# Antibody substitutions against a DUF167 domain-containing protein

Target, a DUF167 domain-containing protein: MMVRNEYASQLTACVKDNRVHVKAKPNARKTAINKIEDGVVYIDVAAPPEDGKANDEIERFLSKATGKRASIKSGFTGKEKTILLS

Starting antibody Fv, numbered sequentially along each chain: VH: QVQLVQSGAEVKKPGASVKVSCKASGYDFTAYDMHWVRQAPGQGLEWMGETLISINFETYNEKFKGKATMTRDTSTSTAYMELSSLRSEDTAVYYCTILWSYMLKNSYWGQGTLVTVSS VL: DIVMTQTPLSLSVTPGQPASISCRSSQSLVSSSGNNYLEWYLQKPGQSPKLLIYKASNRLSGVPDRFSGSGSGTDFTLKISRVEAEDVGVYYCFQDWFYPSTFGQGTKLEIK

Co-folded model of the target and the binder:
């Protein structure tokens, strides 16, 4: 199993005006940053997409990885989301 | 199945350091974060911090910044917590744990490691 | 930090009688999706903690149905409908929704 282990330090560079743009892939085996391209953070999410489970997991993961409170501002039903860090 | 096996009890003098190990088996070590929890004698549980194993990132309870250092070795599926500059107040049982998540659907705890600090 | 306040801190119960433990968090643990991220653990004497309830009200597989969790937002309750001798130990509420993760103080359950 290959570990995706280096993107947390790069996440800060993607934050603009306390926001980060993500593209989420739910039902992953683990929650991790898959890649960063063009300022977009691609996140594998270890939660089902339904009932807000994947959205909750994204918020929890990004809050821990940034030390701030992450909340989804837009894209609640889509894979592309804008996250406010406060 | 899933097991977290910790290193044995340690007796240390003030000023020393200790490194507690937590060997995981029965699951994909990189898929779940490893948490550390302490319990001083007769006291409650206190969350110390976690390693986000998949991205090799640590988040510490502010109380333990500078005291605790959490690391991992994915080749041996082992998490570590090192405590530096030990004081008598650091006497406690230290647990490693993986917490409930949608994919794990359970929580697993190590057996605990007693660290005793005395002169 | 989120403060988790348990009441009572100690409980003595006659076998077969109910027990109720309250946990209040200083901030709401409900997500924008309506999920309450509150857990209950039991630590039996000499053992590691074990998960009983996740997401406020979901009993972990293998946990007896006499245990139930309820509540939302800031106020949560663990109930044991008929206390048995094996239920002795310290009960903790716990949240991992906010950084830093925090436990309640614990509620010691004893048989009288």
């Amino acid at each position: 199993m290959m570990v995706r282990n280096e993107y947390a330090s790069q996440l800060t560079a993607c934050v603009k005006d306390n926001r980060v743009h993500v593209k989420a892939k739910p039902n992953a085996r683990k929650t991790a940053i898959n890649k960063i391209e063009d300022g977009v953070v691609y996140i594998d999410v270890a939660a089902p997409p339904e009932d807000g489970k994947a959205n909750d997991e994204i918020e929890r993961f990004l809050s821990k990885a940034t030390g701030k409170r992450a909340s989804i501002k837009s894209g609640f039903t889509g894979k592309e989301k804008t996250i406010l860090l406060s | 199945q899933v097991q977290l096996v910790q290193s044995g009890a340690e007796v240390k003098k003030p000023g020393a350091s200790v490194k507690v190990s937590c060997k995981a088996s029965g699951y994909d070590f990189t898929a779940y974060d490893m948490h550390w929890v302490r319990q001083a004698p007769g006291q409650g549980l206190e969350w110390m911090g976690e390693t986000l194993i998949s991205i090799n990132f640590e988040t510490y309870n502010e109380k333990f910044k500078g005291k605790a250092t959490m690391t991992r070795d994915t080749s041996t599926s082992t998490a570590y917590m090192e405590l530096s500059s030990l004081r008598s107040e650091d006497t406690a049982v230290y647990y490693c744990t993986i917490l409930w998540s949608y994919m794990l659907k359970n929580s697993y705890w190590g057996q605990g490691t007693l660290v005793t600090v005395s002169s | 930090d989120i403060v988790m306040t348990q009441t009572p801190l100690s409980l003595s119960v006659t076998p077969g009688q109910p027990a109720s433990i309250s946990c209040r968090s200083s901030q709401s643990l409900v997500s924008s999706s309506g999920n309450n991220y509150l857990e209950w653990y039991l630590q039996k004497p000499g053992q590691s903690p074990k998960l009983l309830i996740y997401k406020a009200s979901n009993r972990l597989s293998g946990v007896p149905d006499r245990f139930s969790g309820s509540g939302s937002g800031t106020d949560f309750t663990l109930k044991i409908s008929r206390v048995e001798a094996e239920d002795v130990g310290v009960y903790y509420c716990f949240q991992d929704w906010f950084y830093p993760s925090t436990f309640g103080q614990g509620t010691k359950l004893e048989i009288k």

Nothing was tested at the bench, so every structure and binding outcome here is a prediction.

## Light S33K

The predicted binding verdict on light S33K was a decline. In CDR-L1, serine had hydrogen-bonded to target D56, whereas lysine kept only the contact with target G52. The antibody also shifted, breaking the salt bridge from heavy E50 to target K64. Opposite charge alone evidently did not secure a pairing with the aspartate.

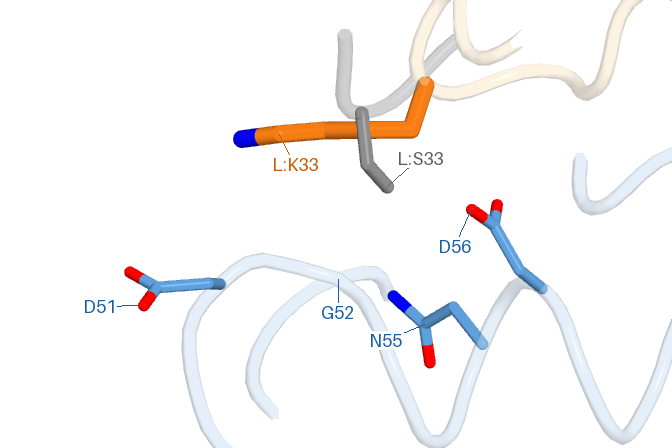
Light S33K near target G52 and D56, with the old side chain gray, the new one orange and target residues blue. Each close-up shows one of several predicted models, with close polar atoms joined by dashes; the text goes by what most predictions agree on, which may be fewer bonds.

## Light Y37N and W97Y

The candidate with light Y37N and W97Y was expected to bind about as well as the baseline. Asparagine in CDR-L1 gave up tyrosine's hydrogen bond to target D56. The CDR-L3 tyrosine lost target R69 but still lay against D56 and R60 and hydrogen-bonded to E59, so gains may have offset losses.

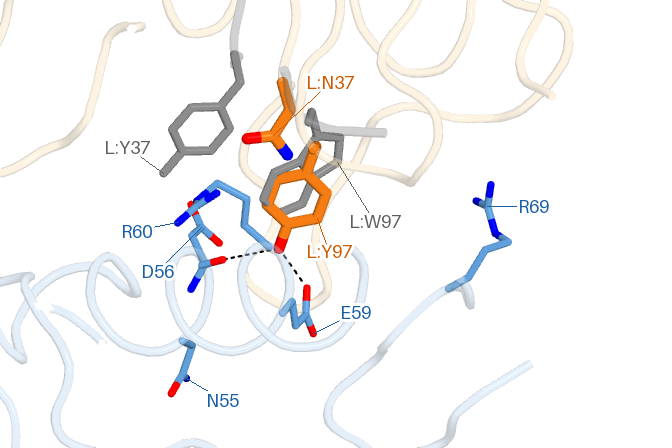
Light W97Y and Y37N near target D56, E59, R60 and R69.

## Heavy S54W

The modelled effect of heavy S54W on binding was neutral. Tryptophan in CDR-H2 still touched target K30 but lost serine's hydrogen bond to the target T31 backbone. The antibody repositioned, and new contacts with target N5 and E6 perhaps compensated.

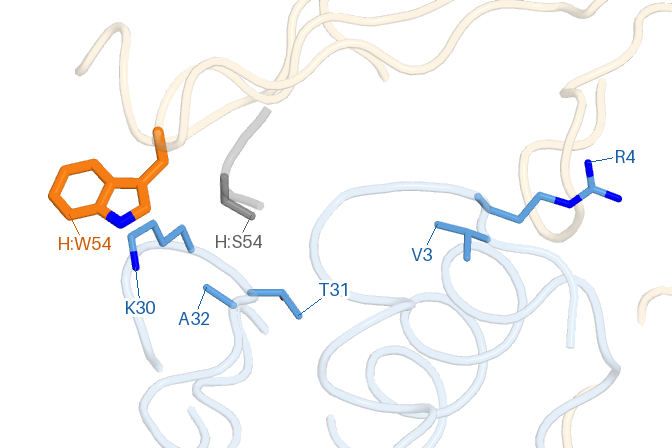
Heavy S54W beside target K30, T31 and A32.

## Heavy S54T

For heavy S54T, the computed verdict was improved binding. Threonine preserved the hydrogen bond to the target T31 backbone and extended the packing from K30 to T31 and A32. Its extra methyl group probably filled space without sacrificing the hydroxyl. This candidate became the baseline.

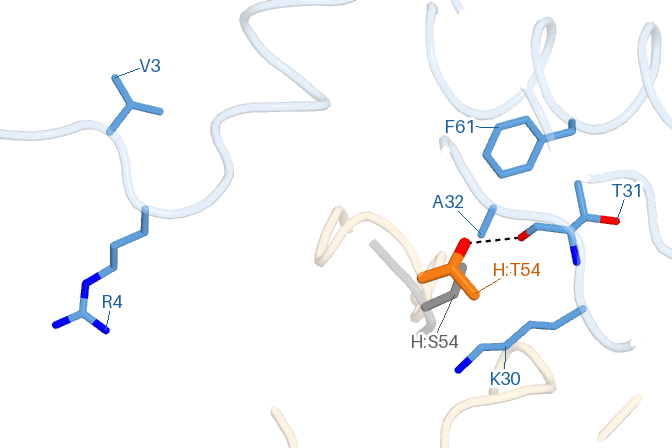
Heavy S54T beside target K30, T31, A32 and F61.

## Light D96E

The light D96E variant was predicted to bind less tightly than the baseline. This CDR-L3 aspartate had formed a salt bridge with target K64. The longer glutamate paired with target R60 instead and merely rested against K64, suggesting that the placement of a polar group mattered more than its charge.

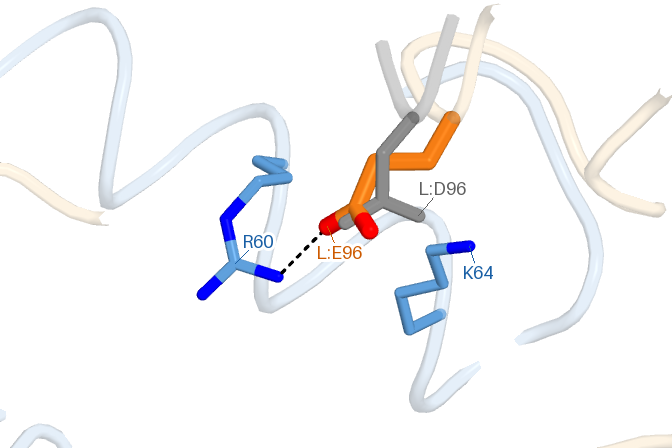
Light D96E with target R60 and K64.

## Heavy E50Y

The predicted effect of heavy E50Y was detrimental. Tyrosine in CDR-H2 replaced a salt bridge to target K64 with a hydrogen bond to its backbone. Heavy D33 took over the charge pairing, apparently without making up the loss, and heavy M103 left target N27 and A47.

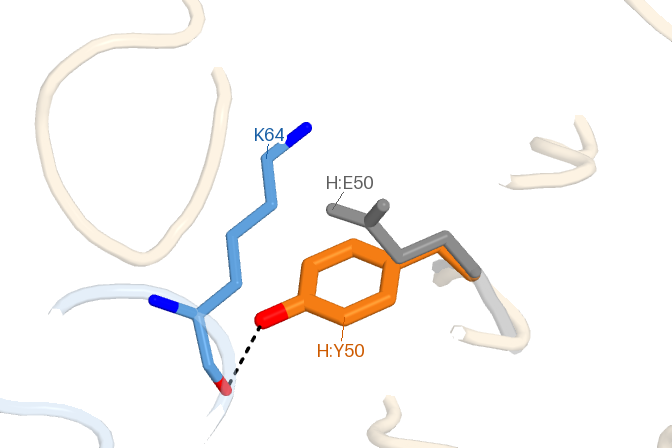
Heavy E50Y next to target K64.

## Light S33R and N35D

With light S33R and N35D, modelled binding worsened sharply. Both original CDR-L1 residues had hydrogen-bonded to target D56, and the asparagine also to the target D51 backbone. All these bonds vanished, the antibody shifted, and the new aspartate sat near the like-charged D56. Repulsion probably contributed, although the substitutions were not separated.

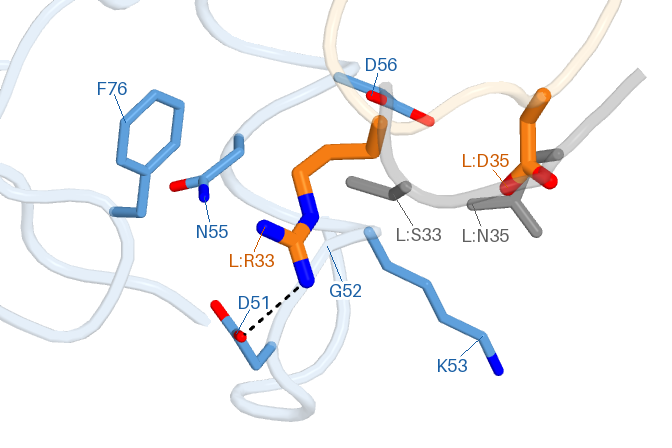
Light S33R and N35D around target D51, G52 and D56.

## Heavy Y102N

The heavy Y102N candidate was expected to bind far less tightly than the baseline. The CDR-H3 tyrosine had covered target A47, P48 and K53, but asparagine reached only K53, probably being too short to span the patch. Light N35 also lost its bond to the target D51 backbone.

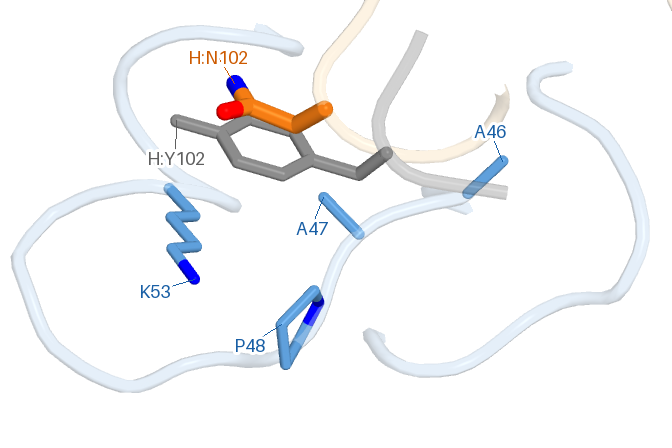
Heavy Y102N facing target A47, P48 and K53.

## Heavy M103Y and light Y37R

The combined effect of heavy M103Y and light Y37R was computed to be neutral. In CDR-H3, tyrosine kept methionine's packing on target A46 and A47, added P48 and hydrogen-bonded to N27. Arginine turned a hydrogen bond with target D56 into a salt bridge. Light S33 and N35 each lost a hydrogen bond, possibly cancelling those gains.

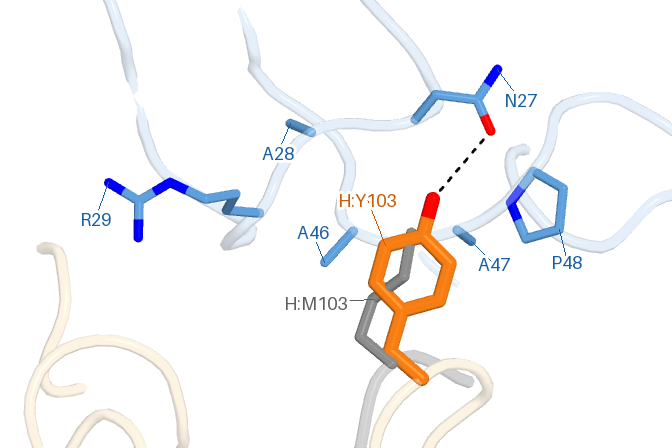
Heavy M103Y near target N27, A46, A47 and P48.

## Heavy Y102Q

Under heavy Y102Q, predicted binding held steady. Glutamine lost target P48 but retained K53 and, unlike the shorter asparagine, A47. Reach therefore seemed more important here than an aromatic ring.

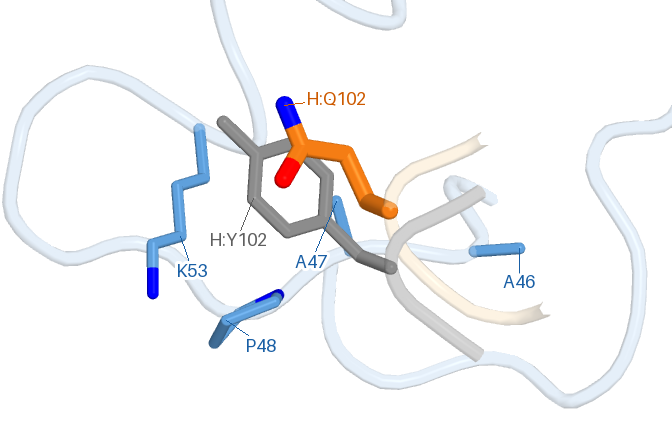
Heavy Y102Q facing target A47, P48 and K53.

## Heavy F57L

The heavy F57L variant was predicted to bind more tightly than the baseline, and replaced it. In CDR-H2, leucine kept phenylalanine's contact with target A65 but dropped A8, which did not explain the gain. The antibody may have seated better, since light S31 now packed against target D56 and the light S32 backbone hydrogen-bonded to target E59.

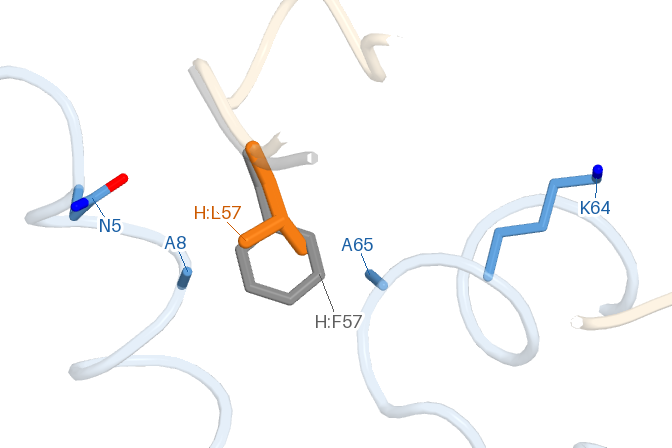
Heavy F57L near target A8 and A65.

## Light W97E

The modelled effect of light W97E was strongly detrimental. Tryptophan had lain across D56, E59 and R60 on a target helix, whereas glutamate made no lasting contact. Lost aromatic surface and an acid placed near two target acids were plausible causes.

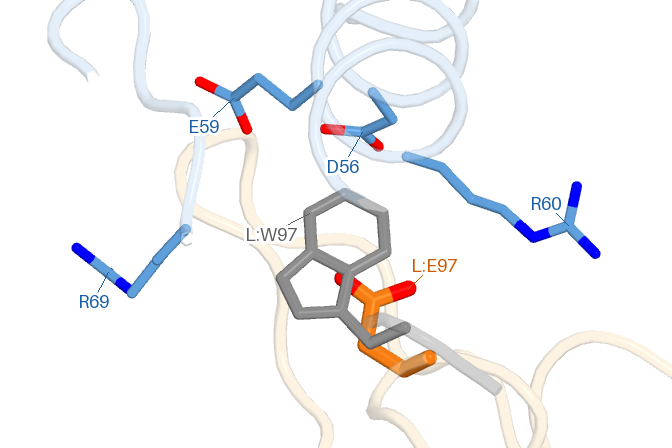
Light W97E by target D56, E59 and R60.

## Heavy D28Y

The computed verdict for heavy D28Y was weaker binding. The CDR-H1 aspartate had formed a salt bridge with R29 in a target loop, and tyrosine only leaned against that arginine. With no other contacts changing, the missing charge pair was the likely cause.

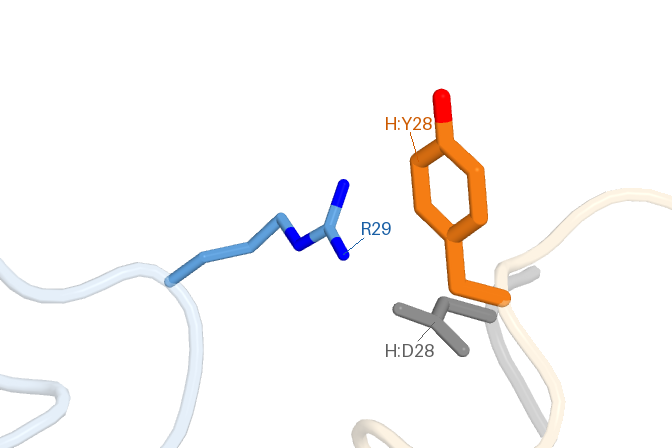
Heavy D28Y beside target R29.

## Heavy T54S and M103R

The candidate with heavy T54S and M103R was expected to bind less tightly than the baseline. Serine kept the backbone hydrogen bond to target T31 but shed the packing on K30 through A32. Arginine exchanged target N27 for the positively charged R29. Reversing the earlier threonine gain could have sufficed, leaving arginine's share uncertain.

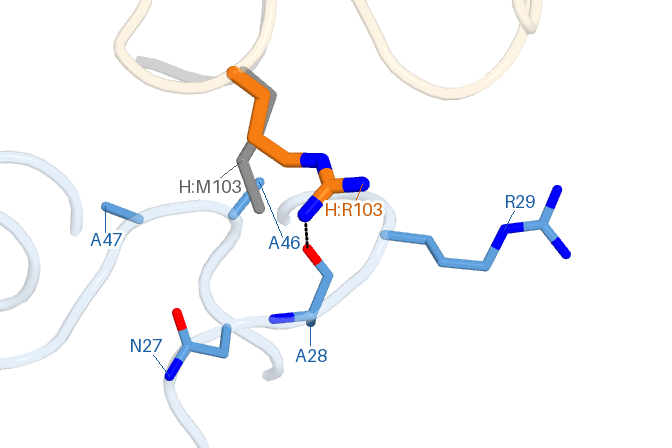
Heavy M103R near target N27, R29 and A46.

## Heavy I55F

The predicted effect of heavy I55F was severely detrimental. The CDR-H2 isoleucine had nestled against target I33 and A65. Phenylalanine traded I33 for F61 and gained a main-chain hydrogen bond with target N5, while heavy E50, T54 and M103 each lost packing. The ring was probably too bulky for this spot.

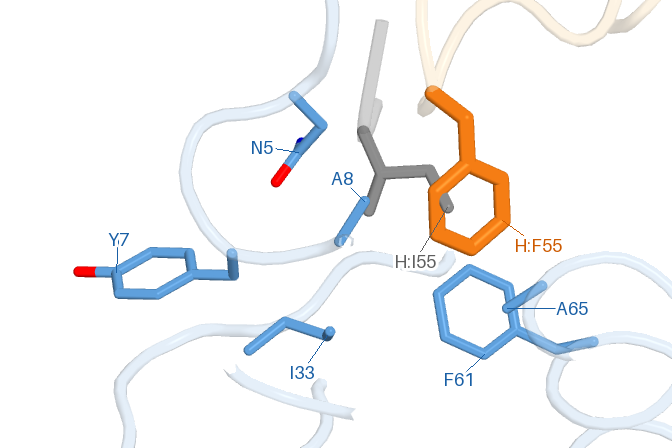
Heavy I55F among target N5, I33, F61 and A65.

## Heavy M103Y

With heavy M103Y alone, modelled binding stayed level. Tyrosine retained target A46 and exchanged N27 for A47 and P48, suggesting that this loop surface accepted either large uncharged side chain.

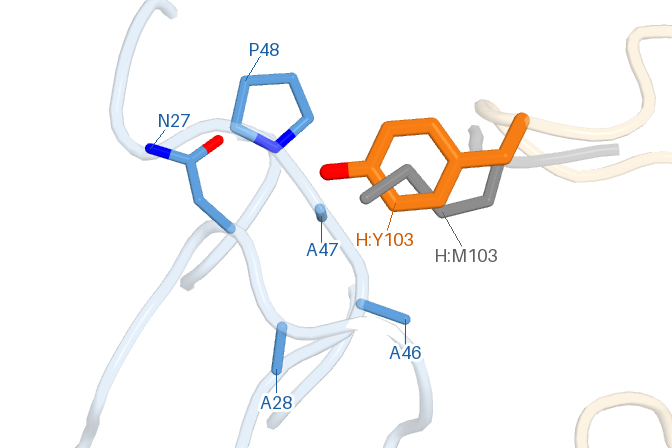
Heavy M103Y against target N27, A46, A47 and P48.

## Light D96N and F98G

The variant with light D96N and F98G was predicted to bind more tightly than the baseline, and both substitutions were kept. Asparagine converted the salt bridge with target K64 into a hydrogen bond. Glycine gave up phenylalanine's packing on target R69, but its backbone also hydrogen-bonded to K64, and light W97 now engaged R69. Removing the ring may have let CDR-L3 settle closer, though neither substitution could be credited alone.

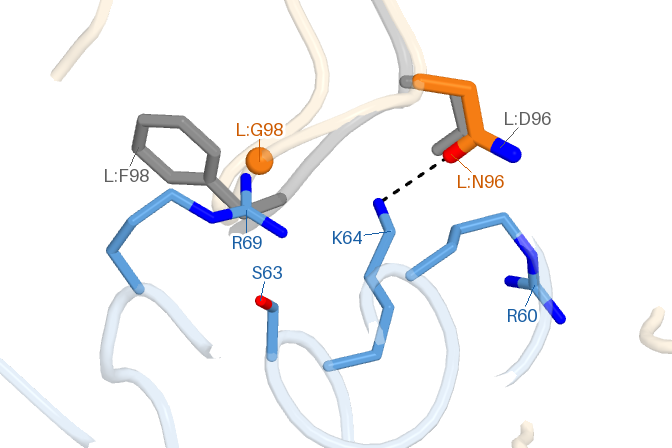
Light D96N and F98G near target R60, K64 and R69.

## The resulting design

The best design combined heavy S54T and F57L with light D96N and F98G. Its interface was modelled with confidence, and it was predicted to bind far better than the starting antibody.

Final sequences: VH: QVQLVQSGAEVKKPGASVKVSCKASGYDFTAYDMHWVRQAPGQGLEWMGETLITINLETYNEKFKGKATMTRDTSTSTAYMELSSLRSEDTAVYYCTILWSYMLKNSYWGQGTLVTVSS VL: DIVMTQTPLSLSVTPGQPASISCRSSQSLVSSSGNNYLEWYLQKPGQSPKLLIYKASNRLSGVPDRFSGSGSGTDFTLKISRVEAEDVGVYYCFQNWGYPSTFGQGTKLEIK

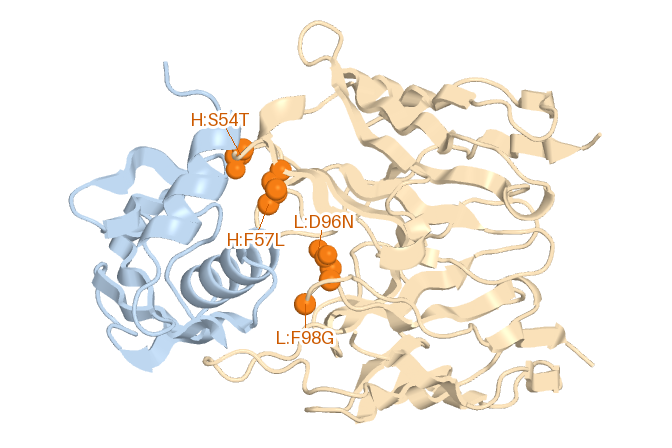
The final complex, with the target pale blue, the antibody pale orange and substituted side chains as orange spheres.

## What the target wanted

Along the target helix bearing D56 and K64, the predictions favored small, neutral hydrogen-bonding residues at light 31, 33 and 35, and an aromatic at light 97. Target K64 was best served by heavy E50 together with the light N96 and G98 pair, and target R29 by an acid at heavy 28.

In heavy CDR-H2, they favored compact, branched side chains: threonine at 54, isoleucine at 55 and leucine at 57. The target loop around A47 suited tyrosine or glutamine at heavy 102, and methionine or tyrosine at heavy 103.

The predictions argued against long basic residues at light 33, acids near target D56, glutamate at light 96, asparagine at heavy 102, and aromatic rings at heavy 28, 50 or 55.